# Fitting an antibody to a VOC domain-containing protein

A tryptophan sits beside a pair of glutamates on a loop of our target, a VOC domain-containing protein. The binder, an antibody Fv, starts with a heavy-chain tyrosine against it.

Target sequence: MSVRRVVPDLQSDALEENRTFYGLLGFEEVMNLGWVMTLASPANPTAQLTFMTHDKTAPVTPDMSIEVDDVDTVHAALLAAGAEIVRPLRDEEWGVRRFFVKDPNDRVVNVLSHRAPPREAVNEATNEAKNEVDES

Starting binder: VH: EVQLVESGGGLVQPGGSLRLSCAASGLTLSINYMSWVRQAPGKGLEWVSVFRYDGRTYNADSVKGRFTISRDNSKNTLYLQMNSLRAEDTAVYYCARDIGEYLFDVWGQGTTVTVSS VL: DIQMTQSPSSLSASVGDRVTITCRASQSISKYLNWYQQKPGKAPKLLIYAAKYLLSGVPSRFSGSGSGTDFTLTISSLQPEDFAIYYCQETYSYPPSYTFGPGTKVDIK

Predicted structure:
Amino acid sequence: MSVRRVVPDLQSDALEENRTFYGLLGFEEVMNLGWVMTLASPANPTAQLTFMTHDKTAPVTPDMSIEVDDVDTVHAALLAAGAEIVRPLRDEEWGVRRFFVKDPNDRVVNVLSHRAPPREAVNEATNEAKNEVDES
Amino acid sequence: EVQLVESGGGLVQPGGSLRLSCAASGLTLSINYMSWVRQAPGKGLEWVSVFRYDGRTYNADSVKGRFTISRDNSKNTLYLQMNSLRAEDTAVYYCARDIGEYLFDVWGQGTTVTVSS
Amino acid sequence: DIQMTQSPSSLSASVGDRVTITCRASQSISKYLNWYQQKPGKAPKLLIYAAKYLLSGVPSRFSGSGSGTDFTLTISSLQPEDFAIYYCQETYSYPPSYTFGPGTKVDIK
């Protein structure tokens, strides 16, 4: 059981300004759909930041997203520890299995794994990045 | 500023091999998902293969076992090794940036592969 | 496997016309449908993702709608630069297949 990446999910109405600022720190844009933008470090690809415009109709957004190898095991452990689940564990249509949980400071954490492909597909190749486009 | 340039296309006999290259500038391949997409003459688009930034790959069933996608990070170049070529592999081959296996937002201009006796 | 169909296969229209193109999936793909434009001799260009969201820089005369199995692309007032082939693409399948529709050609009348 291990953490694959940790991505801060930051609200912003200044996506271009953030692209420029974090570009000076060495980040490069890897996704920009106009309302959501992800930056990543070429030196360390798991070092990522996501920015989202403010949307007053968005009911719950996470403060960070954490990809783990096995979201079911993590979910069971957090439930056993009494953590407050604020979005139930389920498969999303874009290939991610996730839940939202509050940390001890009431931050909303999106905990996710890429959905395991069908057993025969896992033995050949896997492709698990759909959640990055749709999750935001 | 972002540019993808394919090369390595040409005329090849059935059963032969060819390696396509896609040189990237303005984006770093080691942090992006990249795909090959092809278009047979007068036909629609067909996805061929994807290379994830973490090194995992996936091929379309039509090319599985015959094509291999690879990447050389030091050259910022994506490759498609095509073996056991068939007439139905005749197409323009595009490389494209693949955002999360959902969409292709940056495309090269393509390189033409003709498989003919 | 998801099959994608498009209708019509071709159409002729005049500048200023309202044009509607449809795409149908063989099973529900929710909102995971993209639209691409391809001009002769050029690479495809992404227009719309998730059925309805315009990519930055795409003119507002383009719009998309639909969910489930039936989707439409509308050009509210056709311009000379809009004469092209339009492809839909499902992005729902897992393992990924990225199945494209067969295309709809929009020609000048």

All structures and binding changes here are computed, not measured. Numbering runs sequentially along each chain. Binder residues are labelled heavy or light, and each step is compared with the best design so far.

## Step 1

How would you rate heavy Arg52→Phe + light Tyr92→Arg for affinity: positive, negative or null?

Prediction: Positive, most likely. Both swaps carry forward.

Light Tyr92 has no steady partner, whereas arginine forms a backbone hydrogen bond with target Arg115, despite their like charges. Heavy position 52 loses its faint contact with target His114. The new bond may help, but the pose also shifts, and neither swap is tested alone.

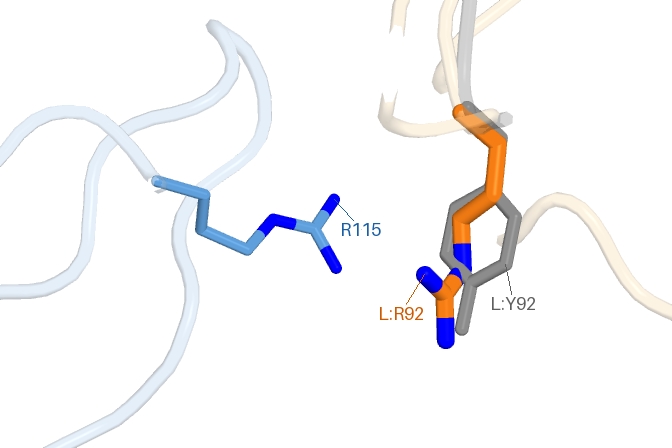
Light Tyr92→Arg near target Arg115, with the old binder overlaid on the new pose: old side chain gray, new orange, target blue. Dashes in these pictures mark polar contacts in a single prediction; some don't hold up in repeat predictions, and the text doesn't count them.

## Step 2

What does heavy Arg56→Asp + light Ala50→Lys do to the interaction?

Prediction: It loosens greatly. Neither swap is kept.

Heavy Arg56 lies near target Arg4, and light Ala50 grazes target Glu93. Both swaps look electrostatically attractive, yet no reliable pose emerges. The contacts do not explain the loss.

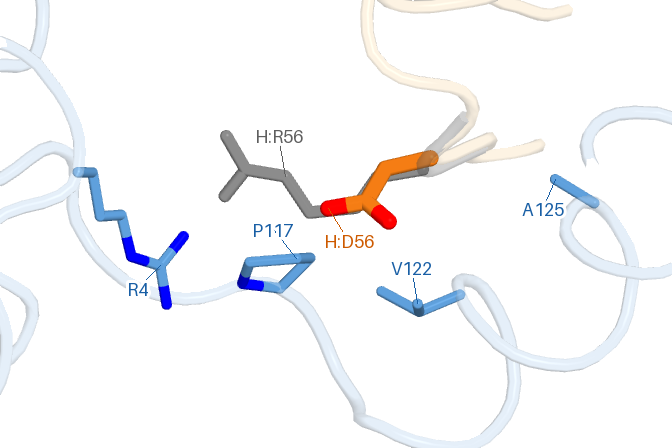
Heavy Arg56→Asp, overlaid on the earlier pose, with target Arg4, Pro117 and Val122.

## Step 3

Is binding preserved with heavy Leu27→Asn?

Prediction: No, it is sharply reduced. Leucine stays.

Heavy Leu27 only brushes target Glu28, and the variant's placement is uncertain. Perhaps leucine supports the shape of CDR-H1 in a way that polar asparagine cannot.

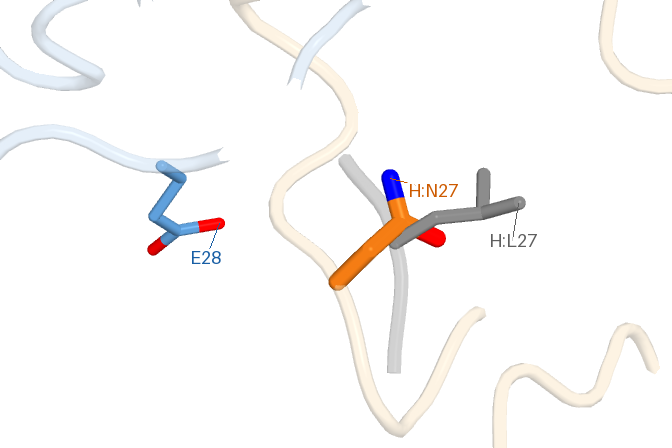
Heavy Leu27→Asn with target Glu28.

## Step 4

Is the effect of heavy Arg97→Asn + light Tyr94→Phe positive, negative or null?

Prediction: Strongly negative. Both are dropped.

Heavy Arg97 skims target Glu29 and Val30. Light Tyr94 rests against target Arg115 and Ala116, hydrogen-bonding to the Arg115 backbone. The variant has no dependable pose. Losing either the tyrosine hydroxyl or the charge near target Glu29 could be responsible.

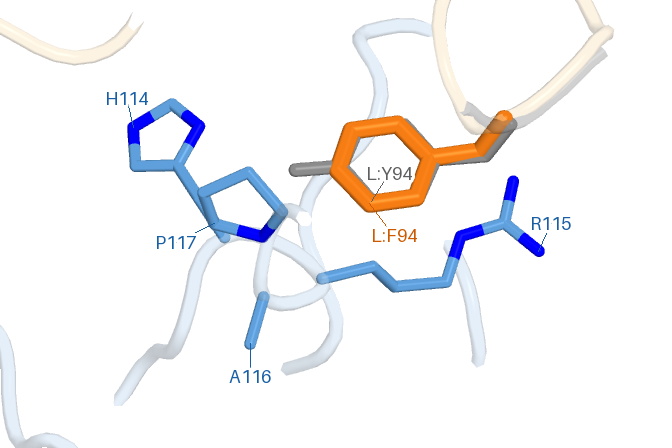
Light Tyr94→Phe, overlaid on the earlier pose, with target His114 through Pro117.

## Step 5

What would you expect heavy Thr28→Lys + light Tyr49→Phe to do to binding?

Prediction: Probably weaken it greatly. Neither is kept.

Heavy Thr28 hydrogen-bonds to target Glu28 through backbone and side chain, and touches target Pro42. Light Tyr49 lies against target Leu33 and bonds to its backbone. Both swaps remove a hydroxyl, which may be why the variant cannot be placed with confidence.

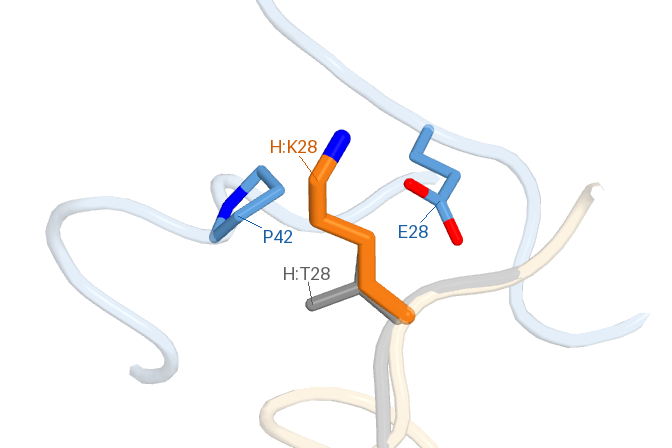
Heavy Thr28→Lys, overlaid on the earlier pose, with target Glu28 and Pro42.

## Step 6

Weaker or stronger: the binder with heavy Asn32→Leu?

Prediction: Weaker. Asparagine stays.

Heavy Asn32 sits at the fringe of target Glu28 and Val30. Leucine might seem a match for valine, but gives no trustworthy pose. A compact polar group may suit this spot better.

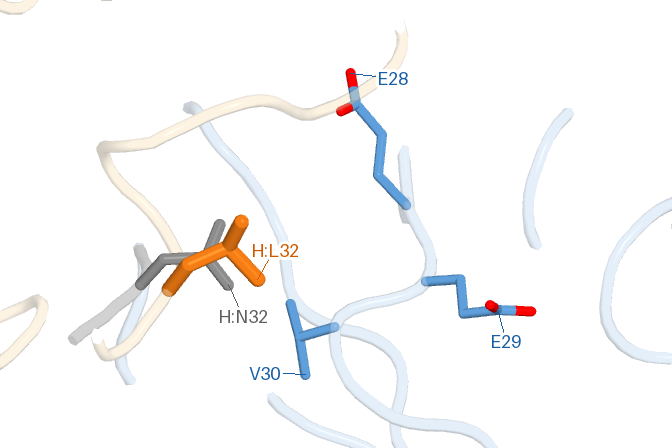
Heavy Asn32→Leu with target Glu28, Glu29 and Val30.

## Step 7

How would you rate heavy Asn32→Tyr + heavy Tyr53→Ala for affinity?

Prediction: Very negative, most likely. Both are discarded.

Alanine removes the ring lying against target Pro45, while tyrosine adds bulk near target Glu28 and Val30. The pose is unresolved, so crowding and lost packing both remain possible causes.

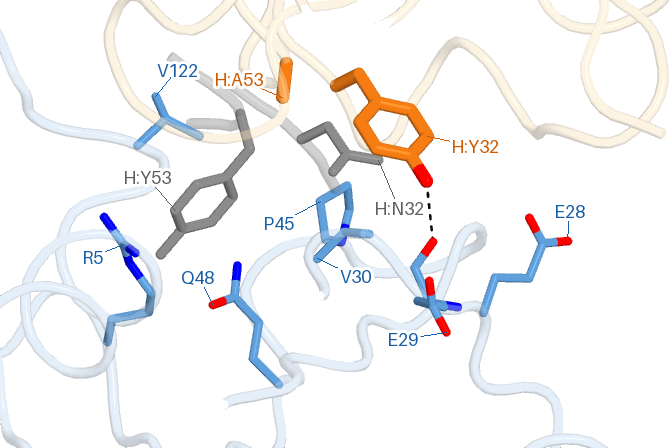
Heavy Asn32→Tyr + heavy Tyr53→Ala with target Glu28, Val30 and Pro45.

## Step 8

What does heavy Tyr53→Trp + heavy Glu101→Arg do to the interaction?

Prediction: It tightens. This becomes the best design so far.

Heavy Trp53 keeps target Pro45 and extends to Arg5 and Thr46. Heavy Glu101 only grazes target His114, whereas arginine lies against target Trp94. Either added contact could help, since aromatic rings pair well with proline and arginine.

The pose shifts, costing light Tyr32 a hydrogen bond to the target Glu92 backbone and light Tyr94 its contact with target Ala116.

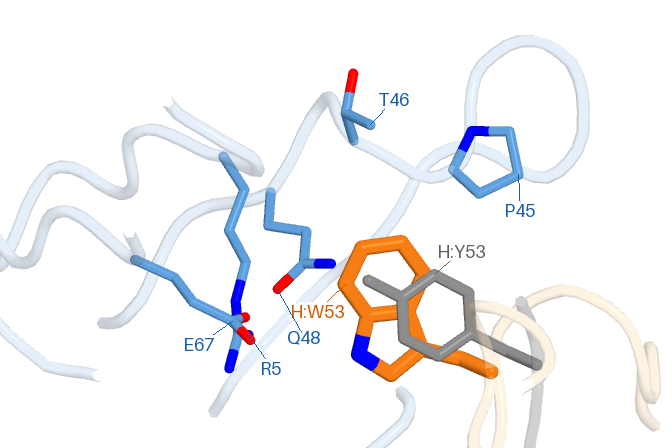
Heavy Tyr53→Trp with target Arg5, Pro45 and Thr46.

## Step 9

Is binding preserved with heavy Arg56→Tyr + light Tyr32→Lys?

Prediction: No, it is reduced. Neither swap is kept.

Heavy Arg56 now has a salt bridge to target Glu67. In a shifted pose, tyrosine gives that up and meets target Ala116 and Pro117. Light Lys32 keeps the contact with target Glu93 and adds a salt bridge. Those gains apparently fail to compensate.

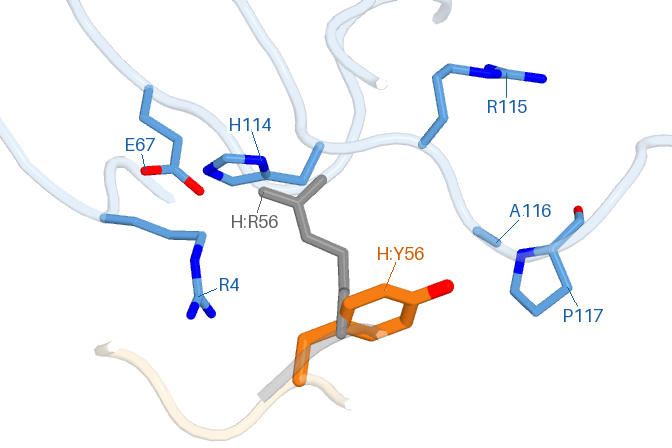
Heavy Arg56→Tyr with target Glu67, Ala116 and Pro117.

## Step 10

Is the effect of light Tyr32→Gly + light Pro95→Tyr positive, negative or null?

Prediction: Positive. Both carry forward.

Glycine gives up most of the contact with target Glu93. Light Tyr95 grazes target Arg115 through Pro117, where proline has no steady partner. The benefit may lie elsewhere: as the binder resettles, heavy Tyr33 packs against and hydrogen-bonds to target His114, and light Thr91 bonds to the target Glu93 backbone.

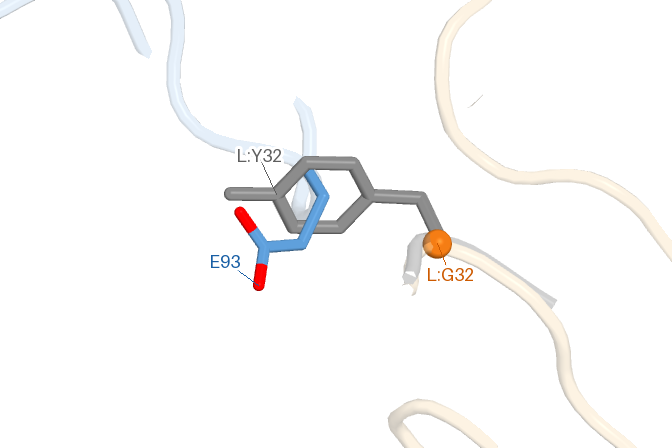
Light Tyr32→Gly near target Glu93, with the old binder overlaid on the new pose.

## Step 11

What would you expect from heavy Trp53→Lys + heavy Arg56→Thr?

Prediction: Probably much weaker binding. Both are dropped.

No convincing pose remains. Lysine replaces the ring covering target Arg5, Pro45 and Thr46, and may repel that arginine. Threonine cannot form a salt bridge with target Glu67. Either change could account for the loss.

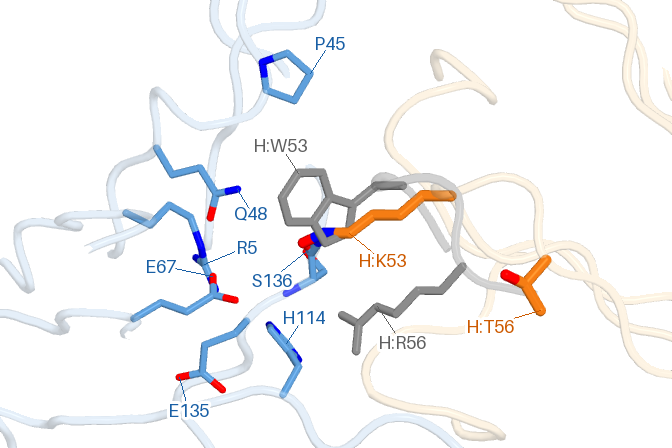
Heavy Trp53→Lys + heavy Arg56→Thr with target Arg5, Pro45 and Glu67.

## Step 12

Weaker or stronger: the binder with light Arg92→Trp?

Prediction: Stronger. Tryptophan carries forward.

It keeps the backbone hydrogen bond with target Arg115, removes the like-charge pairing, and spreads from target Glu93 across Asp91 and Glu92. The pose shifts, and light Ser30 gains a hydrogen bond to target Glu93. Broad contact seems to matter more than positive charge here, even on an acidic patch.

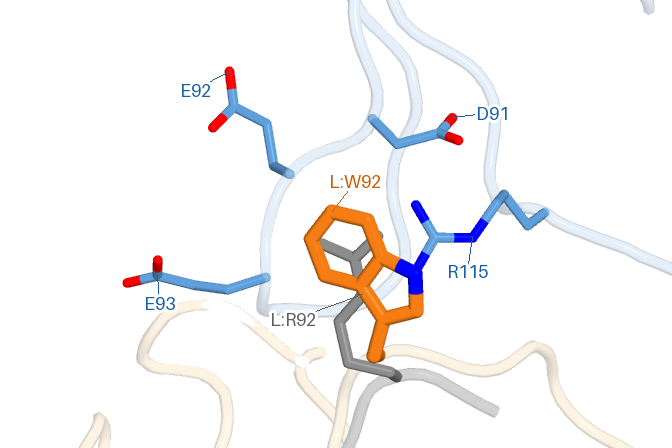
Light Arg92→Trp with target Asp91, Glu92, Glu93 and Arg115.

## Step 13

How would you rate heavy Asp54→Arg + heavy Arg101→Glu for affinity?

Prediction: Strongly negative, most likely. Neither is kept.

Heavy Asp54 forms a salt bridge with target Arg4, though it also lies near target Glu67. Heavy Arg101 rests on target Trp94. Reversing both charges leaves the pose uncertain. Earlier designs accommodate heavy Glu101, which casts suspicion on position 54 without isolating it.

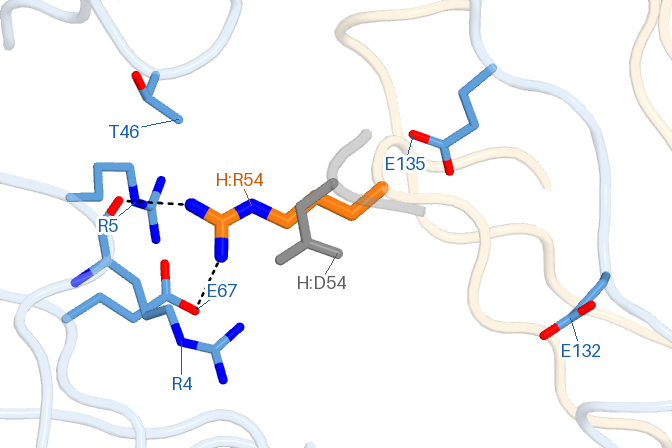
Heavy Asp54→Arg with target Arg4, Arg5 and Glu67.

## Step 14

What does heavy Ile99→Pro + light Tyr49→Leu do to the interaction?

Prediction: It loosens greatly. Both are discarded.

Heavy Pro99 keeps target Met31 but loses Leu33. Light Leu49 hardly reaches target Leu33 and cannot keep tyrosine's hydrogen bond to target Trp35. As the pose shifts, light Thr91 gains a backbone bond with target Arg115, while heavy Tyr33 loses its bond to target Arg5. Uncovering target Leu33 plausibly contributes to the loss.

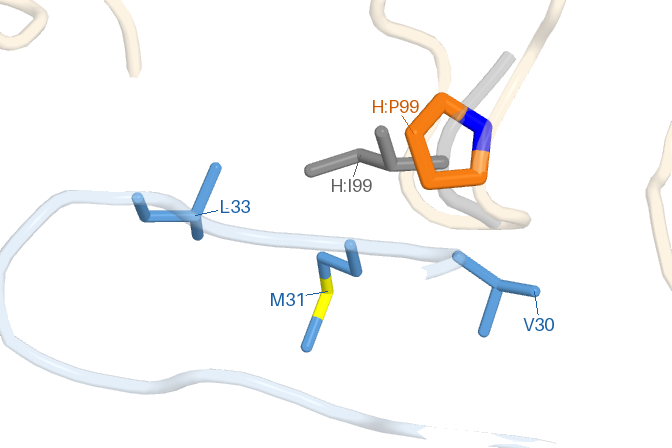
Heavy Ile99→Pro with target Val30, Met31 and Leu33.

## What this target wants

The best design overall comes from step 12, with a confidently modelled interface and far better predicted binding than the start. It carries heavy Phe52, Trp53 and Arg101, and light Gly32, Trp92 and Tyr95.

Final binder: VH: EVQLVESGGGLVQPGGSLRLSCAASGLTLSINYMSWVRQAPGKGLEWVSVFFWDGRTYNADSVKGRFTISRDNSKNTLYLQMNSLRAEDTAVYYCARDIGRYLFDVWGQGTTVTVSS VL: DIQMTQSPSSLSASVGDRVTITCRASQSISKGLNWYQQKPGKAPKLLIYAAKYLLSGVPSRFSGSGSGTDFTLTISSLQPEDFAIYYCQETWSYYPSYTFGPGTKVDIK

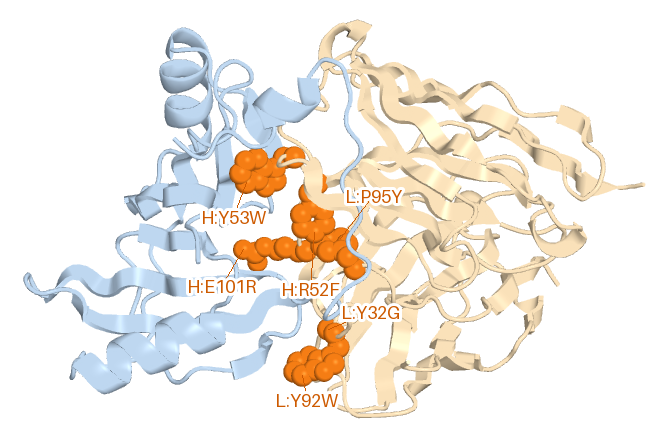
The final complex, target pale blue and binder pale orange, with changed side chains as orange spheres.

The predictions favor broad aromatic contacts: light Trp92 over target Asp91 through Glu93, and heavy Trp53 over target Arg5, Pro45 and Thr46. Only the former is tested alone. In the final model, heavy Tyr33, heavy Phe52 and light Tyr95 surround target His114, heavy Arg101 and Tyr102 meet target Trp94, and light Tyr94 lines target Arg115 through Pro117.

They also favor keeping heavy Asp54 and Arg56 opposite target Arg4 and Glu67, and the hydroxyl of heavy Thr28 at target Glu28. Target Met31, Leu33 and Trp35 appear to want hydrophobic cover and a hydrogen bond, supplied by heavy Ile99 and light Tyr49. These preferences rest on paired swaps.

The models argue against asparagine at heavy 27, larger hydrophobic side chains at heavy 32, and choosing a swap by nearby charge alone.